# Substitutions in a nanobody against a phage protein

Target, a phage protein: MIELELKVEGKKKTFKQQDVSARAMRECIKFYEKAEKEELSDLDAIDAMIAIVADIFQDPAVTFDSILDGLSGNELVPVLQNVFEQMNDLGSDEKKQPSKKKK

Starting nanobody, numbered sequentially along its chain: EVQLLESGGGEVQPGGSLRLSCAASGFSISLTFLSWYRQAPGKQREWVSIIYPLGTTKYAESVKGRFTISRDNAKNTLYLQMSSLRAEDTAVYYCARLKFSLNLSGEGLEPKYWGQGTLVTVKP

All structures and binding outcomes here are computed predictions, with no experiment behind them.

## Trial 1: L31->F + L54->F

Problem: Binder L31 rests against target M25, I29 and Y32, and binder L54 against target Y32, E33 and E36. Is binding impaired by making both phenylalanine?

Solution: Yes, predicted binding is severely impaired, and no reliable pose emerges. The rigid rings may fit poorly against this helix, though either substitution could be responsible.

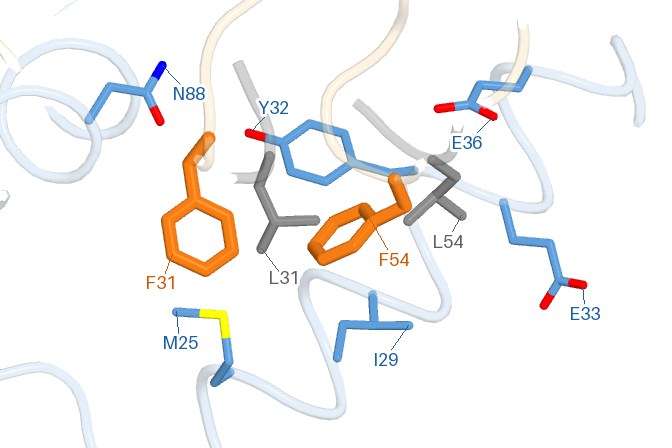
L31->F + L54->F near target M25, I29, Y32 and E36, with old side chains gray, new ones orange and target residues blue. The close-ups each come from a single predicted structure, whose polar contacts are dashed; a bond that most other predictions lack is treated as absent in the text.

## Trial 2: F100->L + L104->G

Problem: In CDR3, binder F100 nestles among target F31, Y32, M49, Q81 and F84, while binder L104 touches target A35. Say whether F100->L + L104->G raises binding.

Solution: It doesn't; it sharply lowers predicted binding, leaving the binder's placement uncertain. Both substitutions remove hydrophobic surface, and glycine may also loosen the loop.

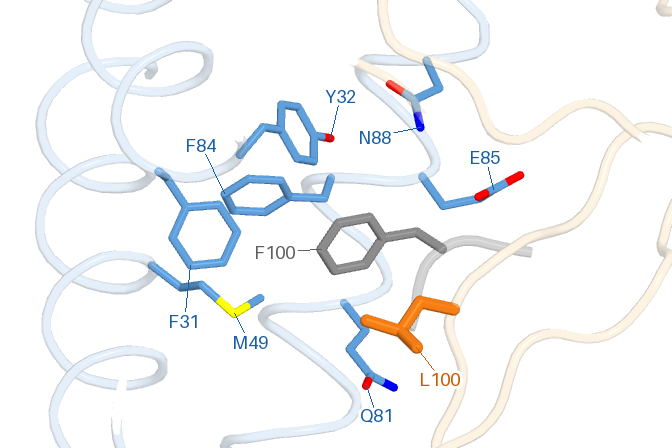
F100->L, overlaid on the earlier pose, among target F31, Y32, M49 and F84.

## Trial 3: F27->R + P53->S

Problem: Binder F27 grazes the target from N88 to S92, and binder P53 leans on target Y32. Following F27->R + P53->S, how does binding compare with the starting design's?

Solution: It is predicted to be far worse, with no dependable complex. The old ring and proline may help shape their loops. The starting design is kept.

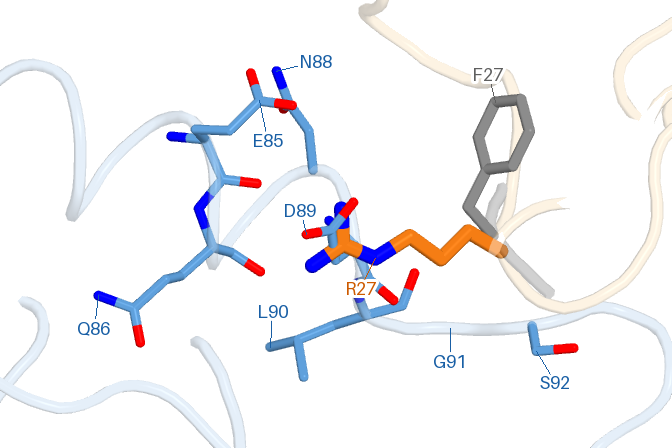
F27->R, overlaid on the earlier pose, beside target N88 to S92.

## Trial 4: F33->W + Y52->F

Problem: Binder F33 makes no consistent target contact, while binder Y52 lies against target E36. Is binding impaired by F33->W + Y52->F?

Solution: Not at all; predicted binding is enhanced, and both substitutions carry forward. Binder W33 reaches target Y32, while F52 keeps the contact with target E36 without a hydroxyl. Tryptophan's larger ring plausibly adds aromatic packing, but its effect is not isolated.

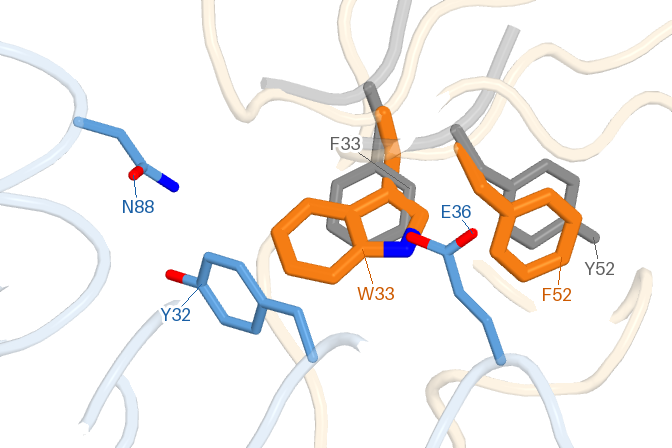
F33->W + Y52->F with target Y32, E36 and N88.

## Trial 5: F52->Y + L54->D

Problem: Binder F52 touches target E36, and binder L54 now spans target I29, Y32, E33 and E36. Say whether F52->Y + L54->D raises binding.

Solution: It doesn't; modelled binding falls steeply, with no credible pose. Tyrosine was accommodated at the start, so suspicion falls on aspartate, whose negative charge would face two target glutamates.

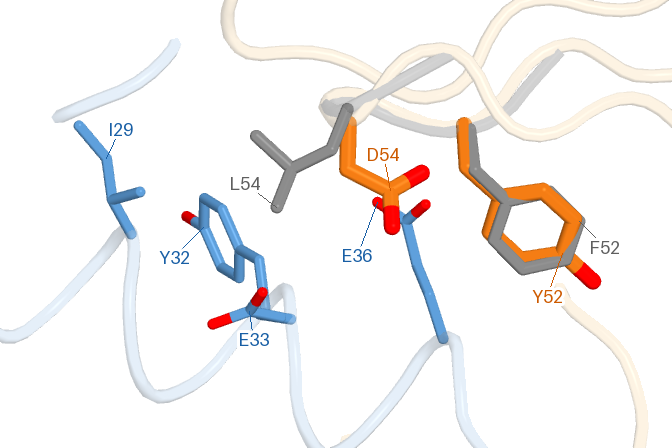
F52->Y + L54->D, overlaid on the earlier pose, near target E33 and E36.

## Trial 6: F52->I + R97->G

Problem: Binder F52 rests on target E36, and binder R97 forms salt bridges with target E85 and D89. Following F52->I + R97->G, how does the binder compare with the best design so far?

Solution: It is expected to bind far worse and cannot be placed reliably. Glycine cannot pair with the acidic patch, and branched isoleucine may be a poor replacement for a flat ring.

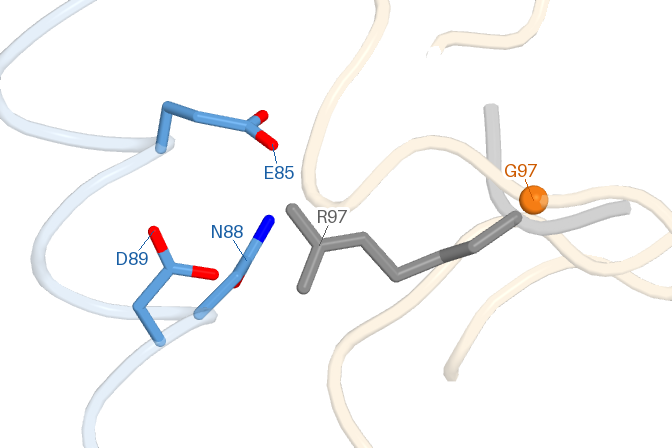
R97->G, overlaid on the earlier pose, beside target E85, N88 and D89.

## Trial 7: G55->N + L102->Q

Problem: Binder G55 skims target E36. Binder L102 touches target I46 and makes a backbone hydrogen bond to target Q81. Is binding impaired by G55->N + L102->Q?

Solution: Yes, it is heavily impaired in the prediction, which yields no trustworthy pose. Polar glutamine may be ill suited to the hydrophobic surface that leucine covered.

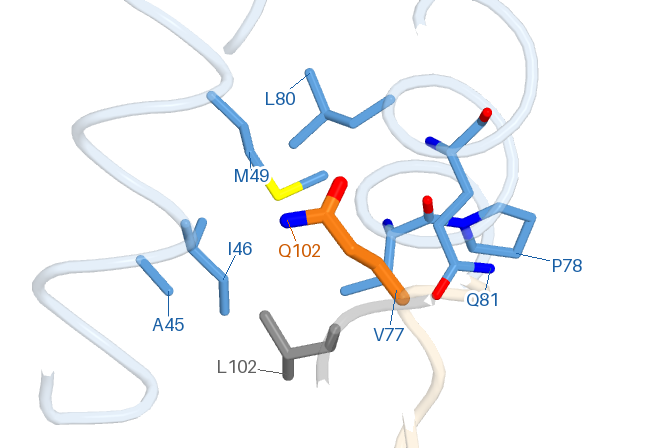
L102->Q, overlaid on the earlier pose, near target I46, M49 and Q81.

## Trial 8: G55->P + S101->V

Problem: Binder G55 and S101 only brush target E36 and Q81, respectively. Say whether G55->P + S101->V raises binding.

Solution: It doesn't; computed binding drops greatly, and the pose is unresolved. Such faint contacts don't explain the loss, though proline and valine both restrict the backbone and might distort their loops.

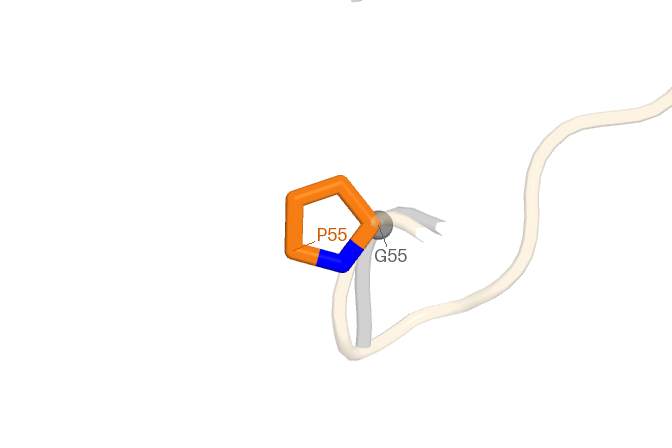
G55->P, overlaid on the earlier pose, with no target residue close enough to draw.

## Trial 9: W33->F + F52->N

Problem: Binder W33 lies against target Y32, and binder F52 against target E36. Following W33->F + F52->N, how does the binder compare with the best design so far?

Solution: It binds far worse in the model, with no convincing placement. Shrinking one ring and removing the other probably strips packing from this target helix.

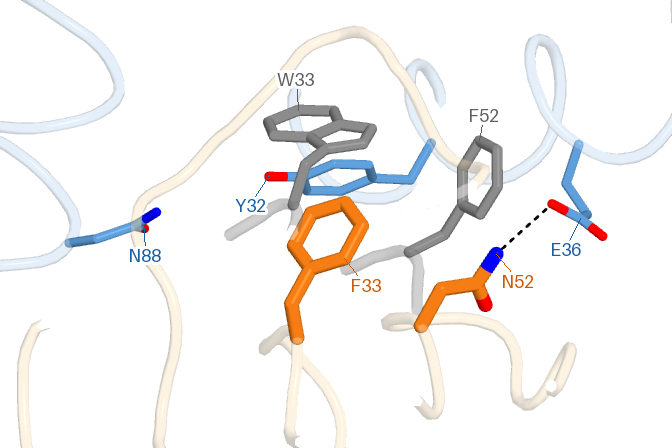
W33->F + F52->N with target Y32, E36 and N88.

## Trial 10: G55->H + F100->V

Problem: Binder G55 grazes target E36, while binder F100 contacts target Y32, M49, Q81 and F84. Is binding impaired by G55->H + F100->V?

Solution: No, predicted binding is roughly preserved, though the pair is not carried forward. Binder H55 stays peripheral. V100 sits against target F84 and E85, keeping the backbone hydrogen bond to E85.

Binder L102 gains contact with target M49 and V77 but loses its bond to target Q81, and binder K112 loses packing against target E85. This rearrangement may offset the missing ring. Since position 100 can do without one, L104->G becomes the likelier culprit in trial 2.

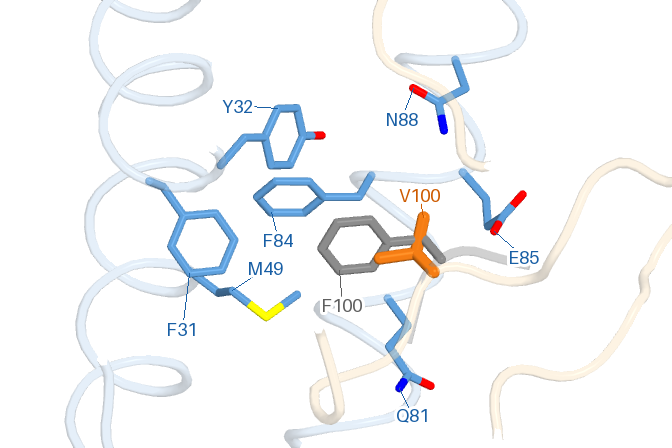
F100->V among target Y32, M49, F84 and E85.

## Trial 11: L102->H + K112->R

Problem: Binder L102 contacts target I46 and Q81, and binder K112 forms a salt bridge with target E85. Say whether L102->H + K112->R raises binding.

Solution: It doesn't; predicted binding is much lower, with no settled pose. Arginine retains the positive charge, so placing polar histidine on a hydrophobic patch seems the more probable cause.

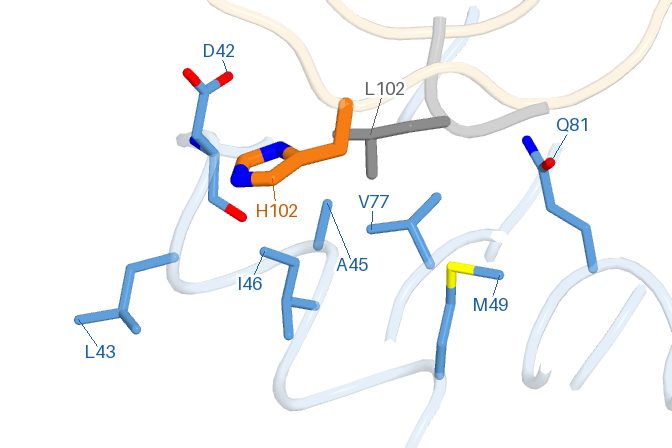
L102->H near target I46, M49, V77 and Q81.

## Trial 12: L102->Y + S105->P

Problem: Binder L102 leans on target I46, while binder S105 scarcely reaches target A35 and E38. Following L102->Y + S105->P, how does the binder compare with the best design so far?

Solution: Its modelled binding is far worse, and its position uncertain. Tyrosine may be too bulky here, or proline may bend CDR3 unfavorably.

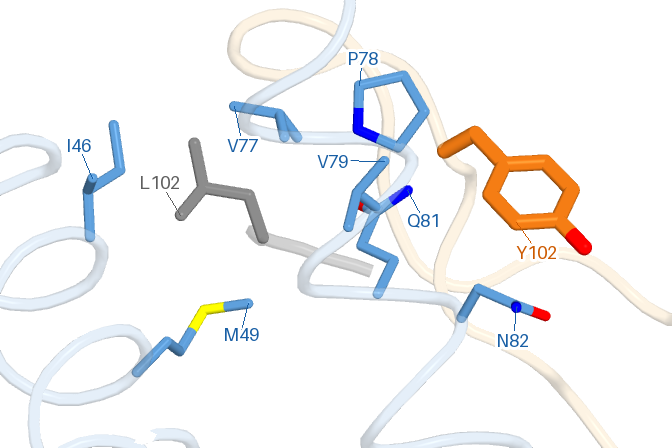
L102->Y, overlaid on the earlier pose, near target I46, M49 and Q81.

## Trial 13: S28->K + P53->N

Problem: Binder S28 touches target G91, and binder P53 touches target Y32. Is binding impaired by S28->K + P53->N?

Solution: Yes, computed binding is greatly impaired, with no reliable complex. As in trial 3, losing proline may cost CDR2 its shape and a nonpolar contact, although a second substitution clouds both cases.

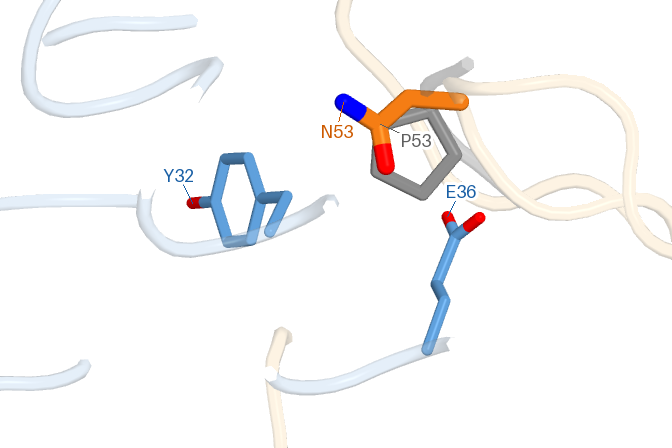
P53->N beside target Y32 and E36.

## Trial 14: T32->Q + L54->R

Problem: Binder T32 rests on target N88, and binder L54 lies across target I29, Y32, E33 and E36. Say whether T32->Q + L54->R raises binding.

Solution: It does, by a large predicted margin, and both substitutions carry forward. Binder Q32 hydrogen-bonds to the backbone of target N88. R54 keeps leucine's packing and its backbone hydrogen bond to target E36.

Elsewhere, binder E1 and R97 gain hydrogen bonds to target D93 and S92, respectively, and binder K99 meets target E85. Binder L102 lets go of target I46 and Q81, and binder L104 of target F31.

Glutamine's longer reach probably allows its new bond. Arginine offers a hydrocarbon stem and a charge that may suit the nearby glutamates, although no salt bridge appears there. Neither substitution can be credited alone.

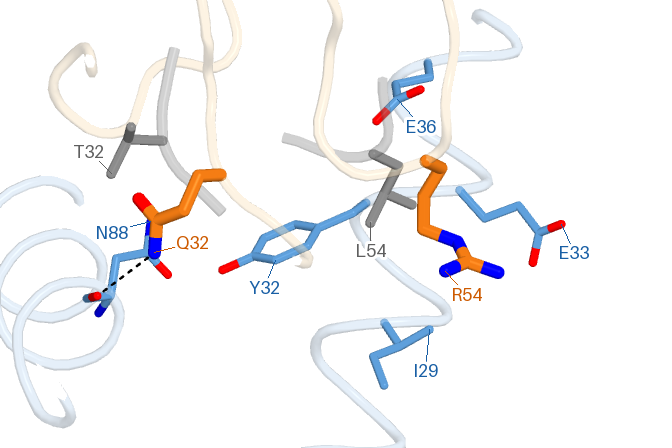
T32->Q + L54->R with target I29, Y32, E33, E36 and N88.

## Trial 15: L31->P + F52->M

Problem: Binder L31 touches target I29, and binder F52 touches target E36. Following L31->P + F52->M, how does the binder compare with the best design so far?

Solution: It is predicted to bind far worse, without a dependable pose. Proline may distort CDR1, while flexible methionine lacks the ring's flat face.

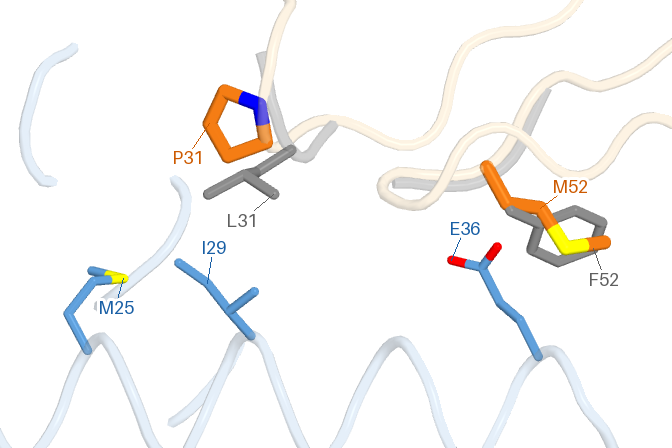
L31->P + F52->M, overlaid on the earlier pose, near target M25, I29 and E36.

## Trial 16: F52->N + R54->L

Problem: Binder F52 and R54 both contact target E36, with R54 also covering target I29, Y32 and E33. Is binding impaired by F52->N + R54->L?

Solution: Yes, expected binding is severely impaired, and no clear pose remains. Leucine served in earlier designs, and asparagine also featured in trial 9, which suggests that losing the ring matters most.

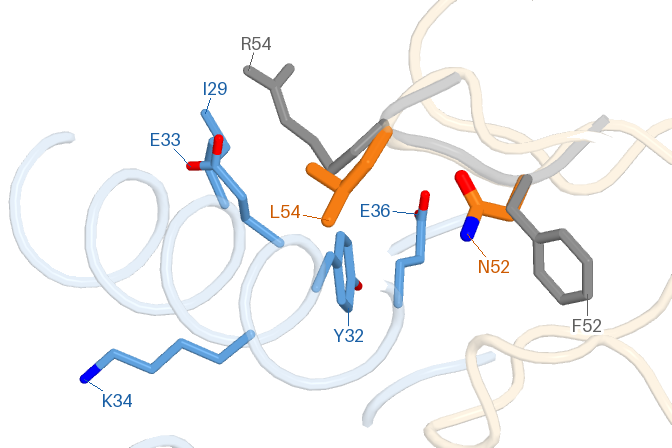
F52->N + R54->L, overlaid on the earlier pose, near target I29, Y32, E33 and E36.

## What this target wants from a binder

The best design overall comes from trial 14: EVQLLESGGGEVQPGGSLRLSCAASGFSISLQWLSWYRQAPGKQREWVSIIFPRGTTKYAESVKGRFTISRDNAKNTLYLQMSSLRAEDTAVYYCARLKFSLNLSGEGLEPKYWGQGTLVTVKP

It carries T32->Q + F33->W + Y52->F + L54->R and is predicted to bind far better than the start, with moderate confidence in its interface.

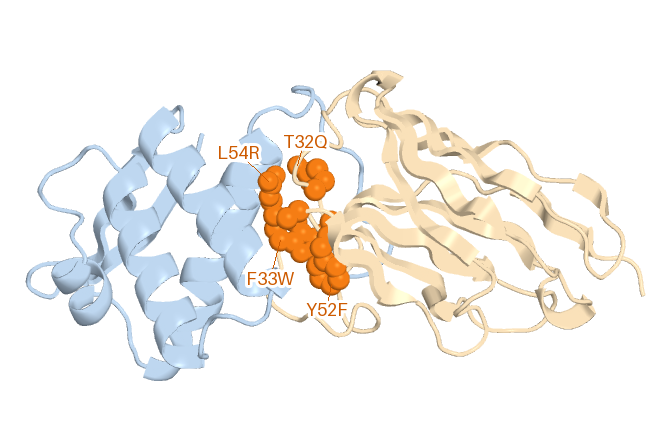
The final complex, with the target pale blue, the binder pale orange and side chains that differ from the start as orange spheres.

Against the target helix bearing I29, Y32, E33 and E36, the predictions favor binder L31, aromatic rings at 33 and 52, P53, and a long, positive side chain at 54. Near target E85, N88 and D89, they favor a hydrogen-bonding glutamine at binder position 32 and positive charges at 97 and 112. They also favor hydrophobic CDR3 side chains: leucines at 102 and 104, with phenylalanine or valine at 100.

The predictions disfavor an acid at binder position 54, nonaromatic residues at 52, polar residues at 102, replacing P53, and adding prolines or glycines at the loop positions tried. Because every trial pairs two substitutions, each of these preferences remains an inference.